Side-chain recognition between a helical minibinder and DNA polymerase III subunit chi

The target is the chi subunit of DNA polymerase III, the enzyme that replicates the bacterial chromosome, here from Gammaproteobacteria. Its site spans helices, a short stretch of strand and neighbouring loops, and mixes aromatic rings and prolines with charged side chains.

The target sequence is: MSETCQVDFYILARPTQSAGELACRLAMKAWTQGHSVIVCAESTEQAERLDELMWDCPPGRFLPHQRGEGEAPVGIVTQGEELTREGDLVINLTTEPVPDPSRFRRLLEIVPVSSGRRDASREKYRTYREQGLSPETHKMG

The starting binder, 73 residues long, is: SAKIIKRIRKKHRKKARKKVRKILRKLKRQVARLVASGGSYAGVLRHVIEMDNAFYKYVQKIKRLMAAEIAAQ

The predicted pose of the binder on its target:
Amino acid sequence: MSETCQVDFYILARPTQSAGELACRLAMKAWTQGHSVIVCAESTEQAERLDELMWDCPPGRFLPHQRGEGEAPVGIVTQGEELTREGDLVINLTTEPVPDPSRFRRLLEIVPVSSGRRDASREKYRTYREQGLSPETHKMG
Amino acid sequence: SAKIIKRIRKKHRKKARKKVRKILRKLKRQVARLVASGGSYAGVLRHVIEMDNAFYKYVQKIKRLMAAEIAAQ
Repeated sequence: MSETCQVDFYILARPTQSAGELACRLAMKAWTQGHSVIVCAESTEQAERLDELMWDCPPGRFLPHQRGEGEAPVGIVTQGEELTREGDLVINLTTEPVPDPSRFRRLLEIVPVSSGRRDASREKYRTYREQGLSPETHKMG
Repeated sequence: SAKIIKRIRKKHRKKARKKVRKILRKLKRQVARLVASGGSYAGVLRHVIEMDNAFYKYVQKIKRLMAAEIAAQ
């Protein structure tokens, strides 16, 4: 069961770019491709903001979403909640690596402009490499 | 007031979430039947696109009703 997981790091170029809005766009792309998505939020506050954002983002569309895991194709969980093995993609907004990433077909890391977030991202990259994954990096700017 | 607006928003979003759940269950059953009959990935994707359109139309309706109720405060 520990198969390949495609890891992609999305590096935001400007502090005005929203990690939450990028997560919405990535989740919508995955949903329209027939995939389910888990979004890992750093805190309950971020999860609430993300839930609110997904009612209006991406503009002109609707992401079918809910807090927690369930029947909605996009689920928002917080750091510390158990991730199930169900879900095609995980989008990570936290500073911690996703545990056992091979449970997912793809792991998407969003890195906002911040020295602390950039440092955490480098450590996550190293952690995934040590687990035998081959992360790719995409500059969003 | 902000409390009344939050209550109205929560009410309409709860209704929307119930309907979206129903639509998702229907989609899941349709996809399962398609897969069991030997259906293709393209067929699954077609169903997802149709449901995405339905979600958008329904949510836009709910947003109009919610906005009208908030404006009436």

All structures and effects described here come from a model that predicts structure, and no binding has been measured.

The binder meets the site with two helices. On the first, Arg13, Ala16 and Arg17 lie against target Trp55, and the arginines form salt bridges with target Glu52 and Asp51, respectively. Binder Val20, Leu24 and Leu27 continue across target Phe62, Ala72, Pro73 and Trp31. The second helix runs back from target Gln33, past Trp31, Arg61 and Phe62, to Asp56. Each design is compared with the parent sequence, meaning the best so far, and its edits are carried forward only if it ranks higher.

The design R17L+V48N is predicted to weaken binding. In the parent sequence, binder Arg17 pairs with target Asp51, rests on Trp55 and hydrogen-bonds to the His65 backbone, while binder Val48 covers target Trp31 and Thr32. Leucine cannot make the polar contacts, and asparagine brings an amide to a largely nonpolar patch. Either could be costly, but the model gives no reliable arrangement of the complex.

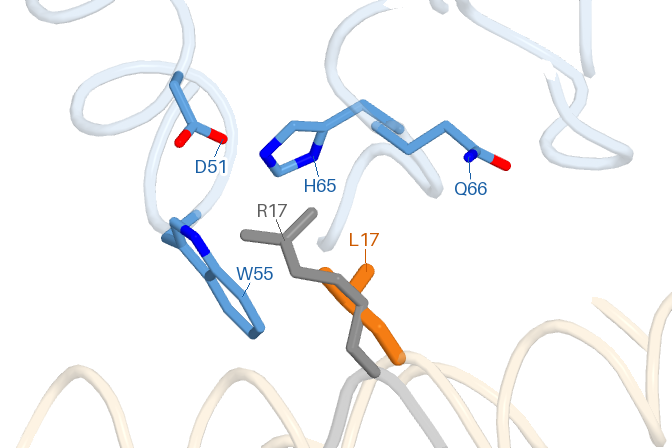
Binder edit R17L beside target Asp51, Trp55 and His65, with the old side chain gray, the new one orange and target residues blue. Only one of the repeated predictions is pictured each time, with dashes for its possible hydrogen bonds; the text counts only contacts that most of the models share.

F55I+Q60N ranks far higher and becomes the parent sequence. On the binder's second helix, Phe55 touches target Trp31, Phe62 and Pro64, whereas the smaller Ile55 touches only Phe62. Binder Asn60 hydrogen-bonds to the backbone of target Gly60, where glutamine has no lasting partner. Target Trp31 also gains packing from binder Leu24 and a hydrogen bond from binder Asp52, and binder Arg17 adds a hydrogen bond to target His65. The helices may be settling more closely onto the site, though neither edit can be credited alone.

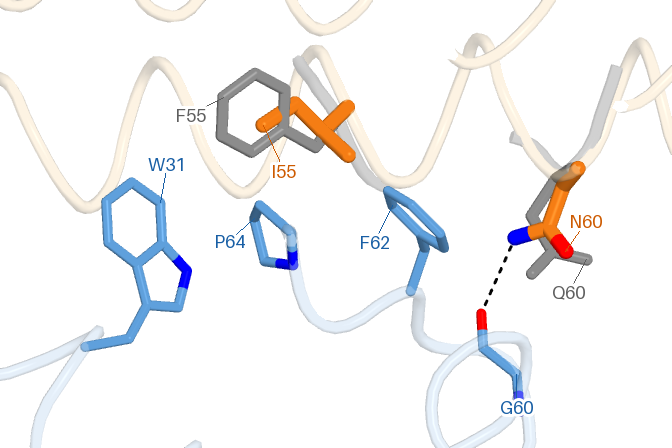
Binder edits F55I+Q60N with target Trp31, Gly60, Phe62 and Pro64.

With R17K+L24I, the design is expected to be a much weaker binder, and its position on the target is uncertain. Lysine keeps the charge of binder Arg17 but lacks the flat guanidinium group, which can lie on a ring while donating hydrogen bonds in several directions. Isoleucine branches closer to the backbone than binder Leu24 and may fit less well against target Trp31, Pro64 and Pro73. Preserving chemical class does not necessarily preserve fit.

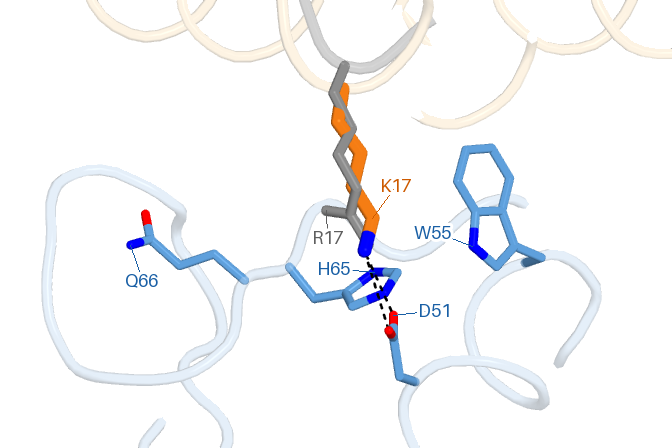
Binder edit R17K with target Asp51, Trp55 and His65.

R13F ranks far lower than the parent sequence. Binder Arg13 both leans on target Trp55 and pairs with Glu52. Phenylalanine could in principle stack on the tryptophan, but it offers the carboxylate no charge and has a stiffer, broader shape. This reading is an inference, since the variant is not placed with confidence.

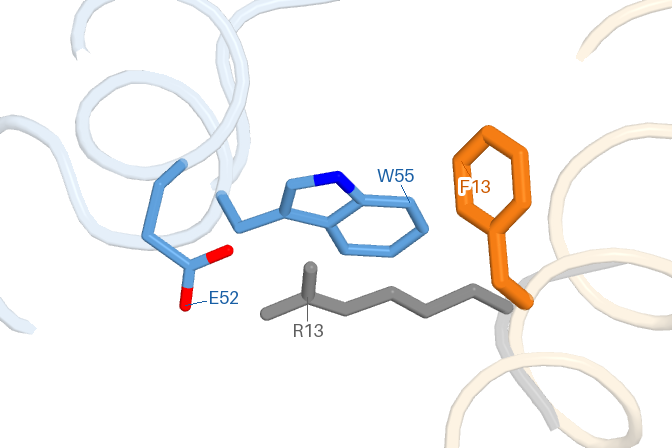
Binder edit R13F, superimposed on the parent's pose, with target Glu52 and Trp55.

R17L+D52I is predicted to weaken binding greatly, and no dependable complex emerges. Besides giving up the polar contacts of binder Arg17, it removes binder Asp52, which hydrogen-bonds to target Trp31 and forms a salt bridge with Arg61. Nonpolar replacements on both helices probably leave these target groups unsatisfied, although the share of each edit is unknown.

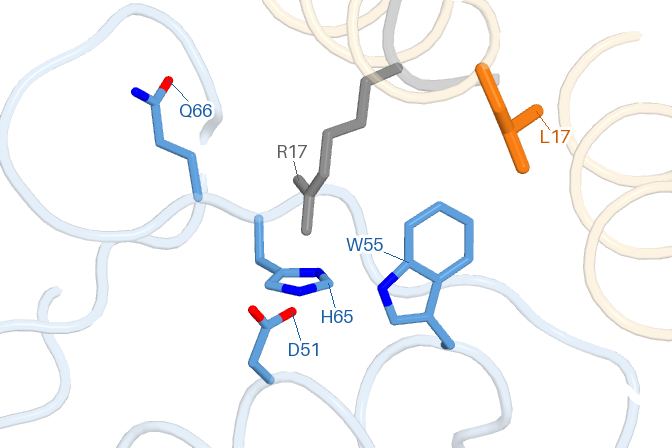
Binder edit R17L, overlaid on the parent's pose, with target Asp51, Trp55 and His65.

The single edit L27A gives what is expected to be a much weaker binder. Leu27, on the binder's first helix, lies against target Trp31, and the methyl group of alanine is probably too short to cover that ring. The model no longer finds a convincing way to seat the binder.

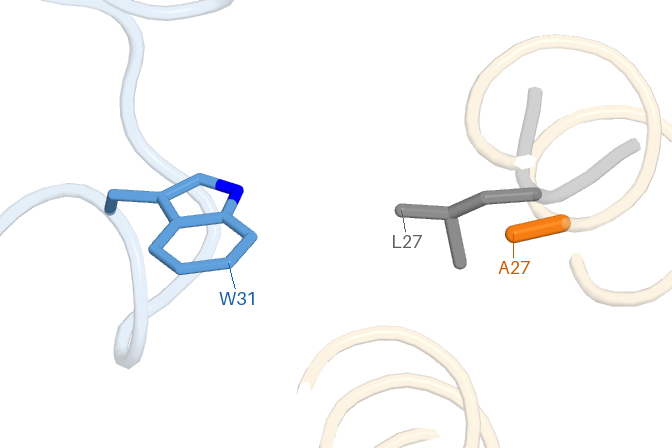
Binder edit L27A with target Trp31.

L24S ranks far lower and leaves the binding geometry unresolved. Binder Leu24 spans the nonpolar surfaces of target Trp31, Pro64 and Pro73. Small, polar serine would bury little of this patch, which suggests that the position needs hydrocarbon bulk.

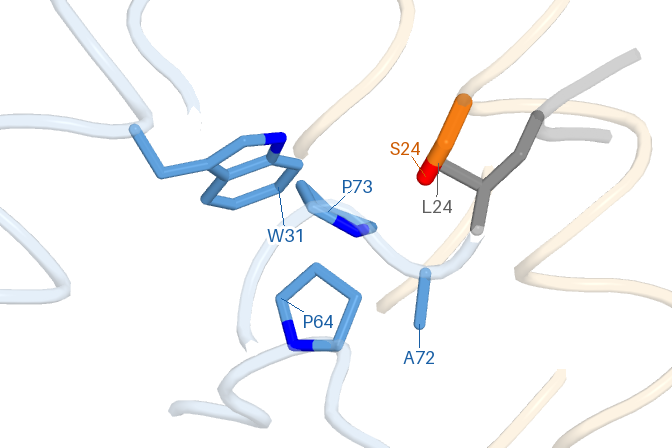
Binder edit L24S with target Trp31, Pro64, Ala72 and Pro73.

I49A is predicted to strengthen binding greatly, and it joins F55I+Q60N in the parent sequence. Neither isoleucine nor alanine at this position on the binder's second helix makes persistent contact with the target. Binder Ile55 gains a contact with target Pro64, but that hardly explains so large an effect. Alanine favors helix formation more than isoleucine does, so the benefit may come through the binder's own structure.

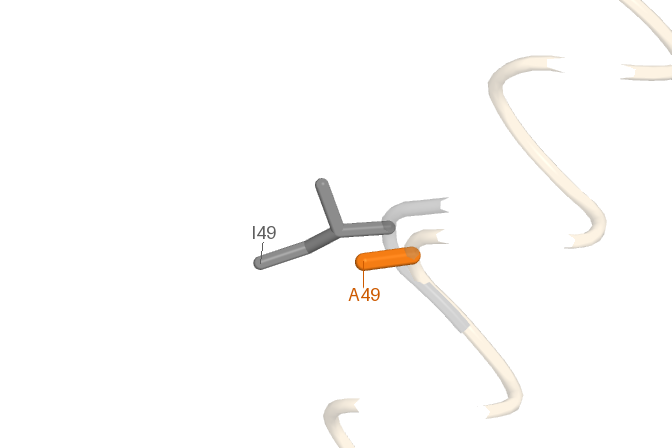
Binder edit I49A, with no target residue near enough to be drawn.

The pair V20M+D52Y ranks far lower. Binder Met20 keeps valine's contact with target Phe62 and extends to Pro64. Binder Tyr52 lies against target Trp31 and Pro73, giving up aspartate's hydrogen bond to Trp31 and salt bridge with Arg61. Although binder Lys63 gains a hydrogen bond to the target Arg61 backbone, binder Arg17 loses its bonds to target His65, and binder Leu24 leaves target Trp31. The larger side chains appear to gain local packing at their neighbours' expense.

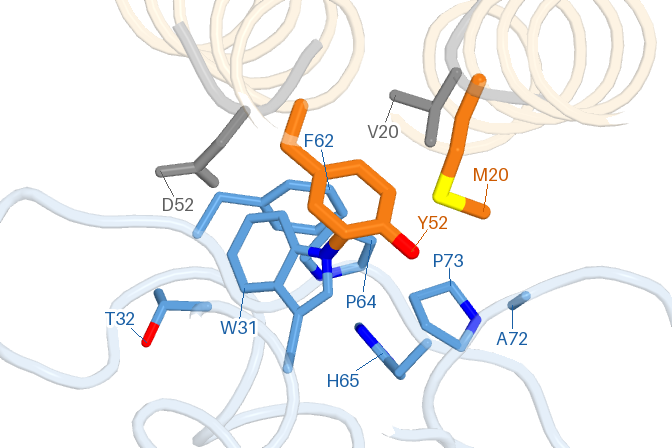
Binder edits V20M+D52Y with target Trp31, Phe62, Pro64, His65 and Pro73.

R13K is expected to be a weaker binder than the parent sequence. Like arginine, binder Lys13 pairs with target Glu52 and rests on Trp55, so the contacts do not account for the difference. A planar guanidinium group may simply suit the tryptophan ring better than lysine's ammonium tip.

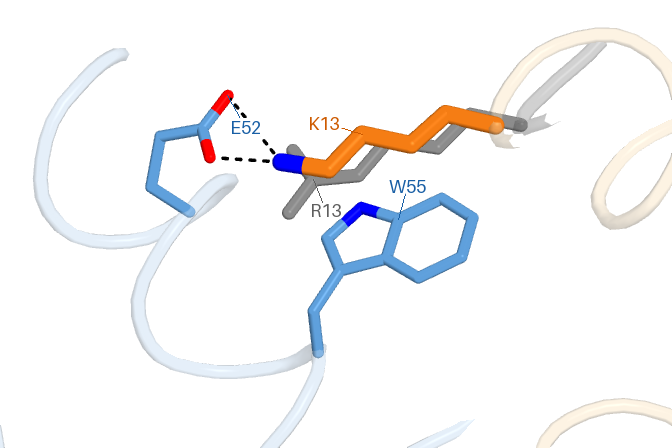
Binder edit R13K with target Glu52 and Trp55.

R21K+V48G is predicted to weaken binding sharply. Binder Lys21 forms a salt bridge with target Glu71, which arginine only grazes, but Gly48 has no side chain to replace valine against target Trp31 and Thr32. Binder Leu27 also loses target Trp31, and binder Tyr41 and Leu45 let go of target Gln33. This end of the interface seems to loosen, as might follow from a gap in the packing and a more flexible helix.

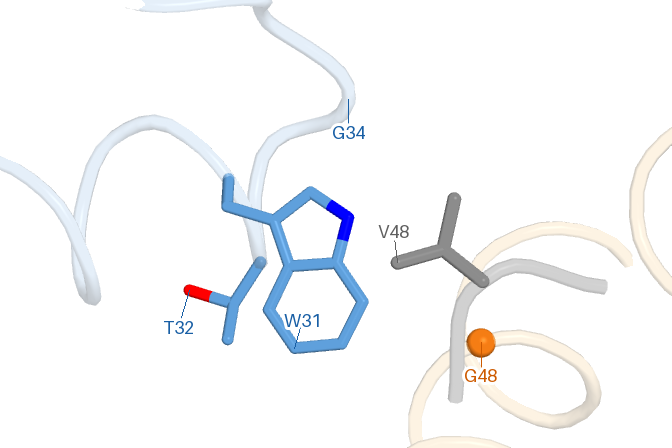
Binder edit V48G with target Trp31, Thr32 and Gly34.

The design carrying L24F+L45I ranks far lower. Binder Phe24 keeps target Ala72 and Pro73 but exchanges Trp31 and Pro64 for Glu71, while binder Ile45 touches target Gln33 as leucine does. Binder Met51 comes into contact with target Trp31 as binder Leu27 withdraws. The pattern suggests that the ring fits poorly in leucine's place, though a cost from L45I cannot be excluded.

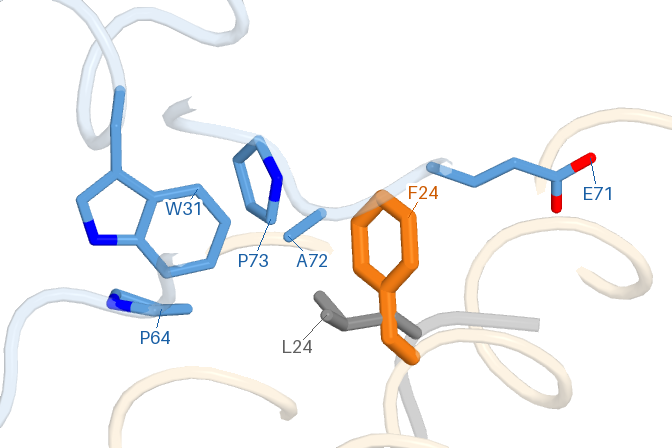
Binder edit L24F with target Trp31, Pro64, Glu71, Ala72 and Pro73.

D52Y on its own is expected to be a much weaker binder. Binder Tyr52 touches target Trp31 and Thr32 and hydrogen-bonds to the Trp31 backbone, and binder Lys63 again reaches the target Arg61 backbone. However, the salt bridge with Arg61 is gone, binder Leu24 loses target Trp31 and Pro64, and binder Leu27 also parts from that tryptophan. Aspartate probably suits this position because it supplies a negative charge without crowding the leucines.

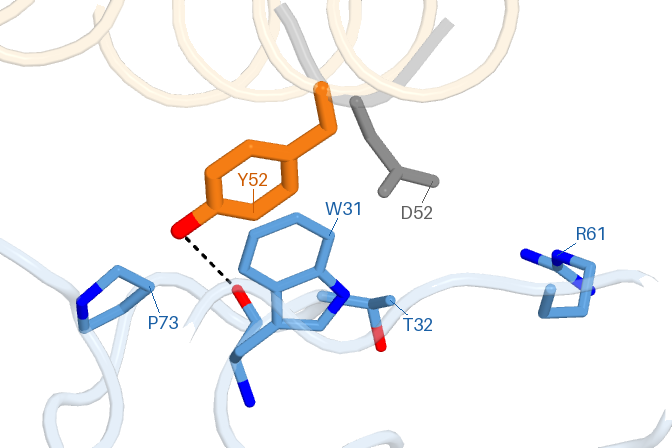
Binder edit D52Y with target Trp31, Thr32, Arg61 and Pro73.

A16L is predicted to weaken binding greatly, with no trustworthy placement of the binder. Binder Ala16 sits directly against target Trp55, between the binder's Arg13 and Arg17. Leucine likely overfills this space and holds the helix away from the ring.

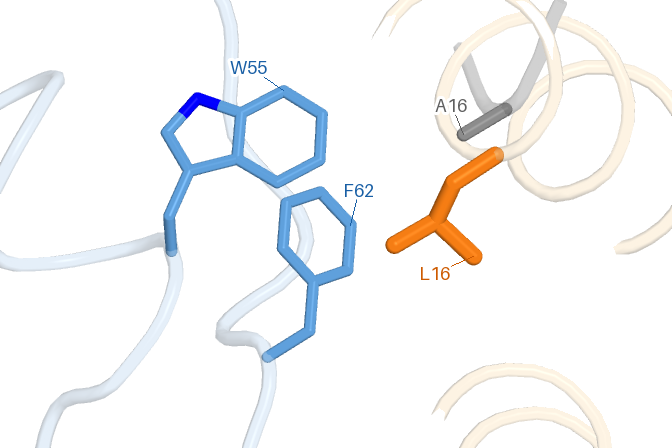
Binder edit A16L with target Trp55 and Phe62.

Y56T ranks higher and is added to the parent sequence. Binder Tyr56 lies against Gly60 and Arg61 in a target loop, whereas threonine retains only Arg61. Meanwhile, the adjacent binder Ile55 gains contact with target Trp31. Removing the large ring may let the second helix sit more comfortably against the site.

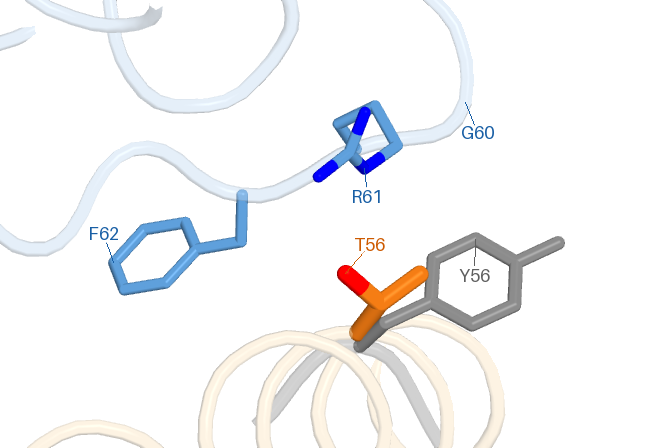
Binder edit Y56T with target Gly60, Arg61 and Phe62.

L27Y+T56K is expected to be a far weaker binder. Binder Lys56 still touches target Arg61, though it brings like charges together, and binder Tyr27 fails to keep leucine's hold on target Trp31. That tryptophan gains binder Met51 but loses binder Val48 and Asp52. Disruption around the ring is a plausible cause, and charge repulsion may add to it.

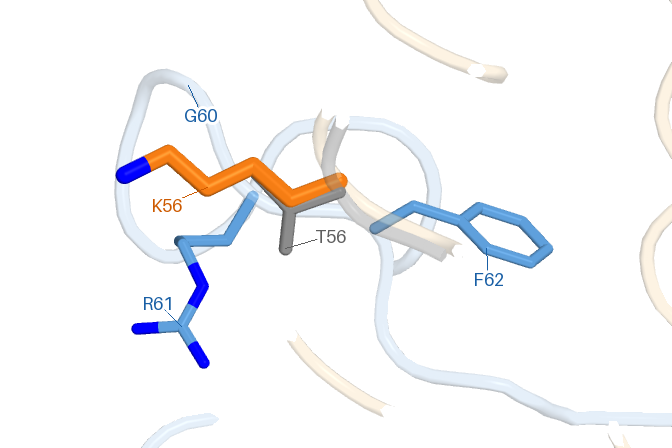
Binder edit T56K with target Gly60, Arg61 and Phe62.

R25Y+K63M is predicted to weaken binding. Binder Arg25 forms a salt bridge with target Glu71, while tyrosine finds no stable partner. Binder Lys63 pairs with target Asp56 and hydrogen-bonds to the Trp55 backbone, while methionine merely brushes Trp55. Binder Lys28 takes over the pairing with target Glu71, but binder Thr56 and Asn60 lose target Arg61 and Gly60. At least one of the replaced charges probably helps secure the edge of the interface.

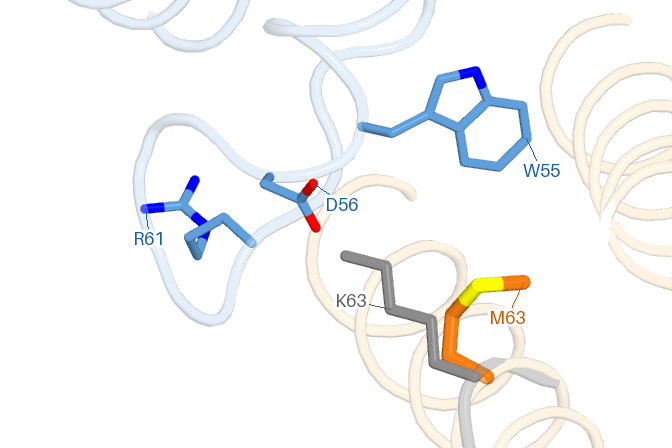
Binder edit K63M with target Trp55, Asp56 and Arg61.

R21K alone ranks about level with the parent sequence and is not retained. Either side chain at binder position 21 makes only glancing contact with target Glu71. Although the parent sequence has since changed, this points to the glycine as the likely liability in R21K+V48G.

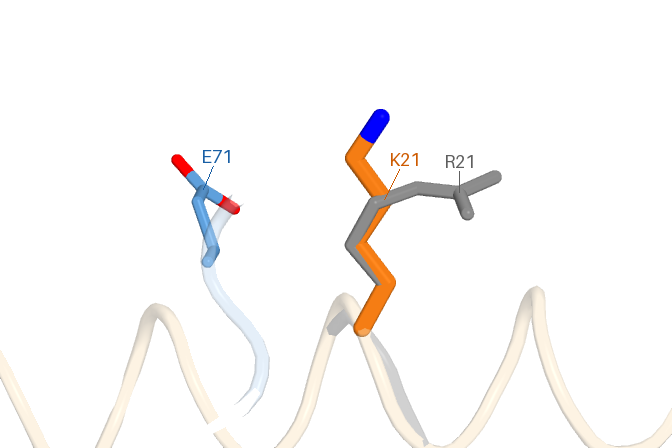
Binder edit R21K with target Glu71.

The best design overall carries I49A+F55I+Y56T+Q60N. Its interface is predicted with confidence, and it is expected to be a much stronger binder than the start.

Its sequence is: SAKIIKRIRKKHRKKARKKVRKILRKLKRQVARLVASGGSYAGVLRHVAEMDNAITKYVNKIKRLMAAEIAAQ

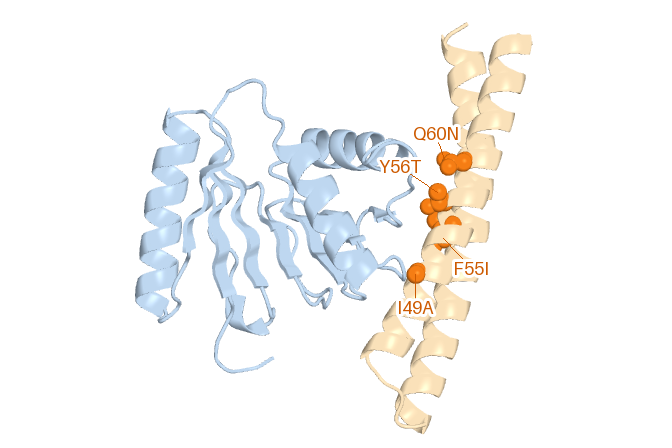
The whole final complex, with the target pale blue, the binder pale orange and side chains that differ from the start as orange spheres.

The predictions favor a binder organized around the target's Trp55 and Trp31. At Trp55, they favor a small alanine at binder position 16, flanked by arginines at 13 and 17 that lie on the ring and pair with target Glu52 and Asp51. At Trp31, they favor leucines at binder positions 24 and 27, probably valine at 48, and an aspartate at 52 that also engages target Arg61. Between these clusters, binder Val20, Ile55 and Val59 cover target Phe62, and the binder's compact Thr56 and Asn60 meet the adjoining loop. Alanine is preferred to isoleucine at binder position 49, off the contact surface, and the binder's Arg25 and Lys63, tested only together, are best left facing target Glu71 and Asp56.

The predictions disfavor lysine or phenylalanine at binder position 13, extra bulk at 16 or 52, and small side chains at 24 or 27. Less certainly, because the edits come in pairs, they also disfavor replacing binder Arg17, aromatic rings at 24 or 27, and glycine or asparagine at 48.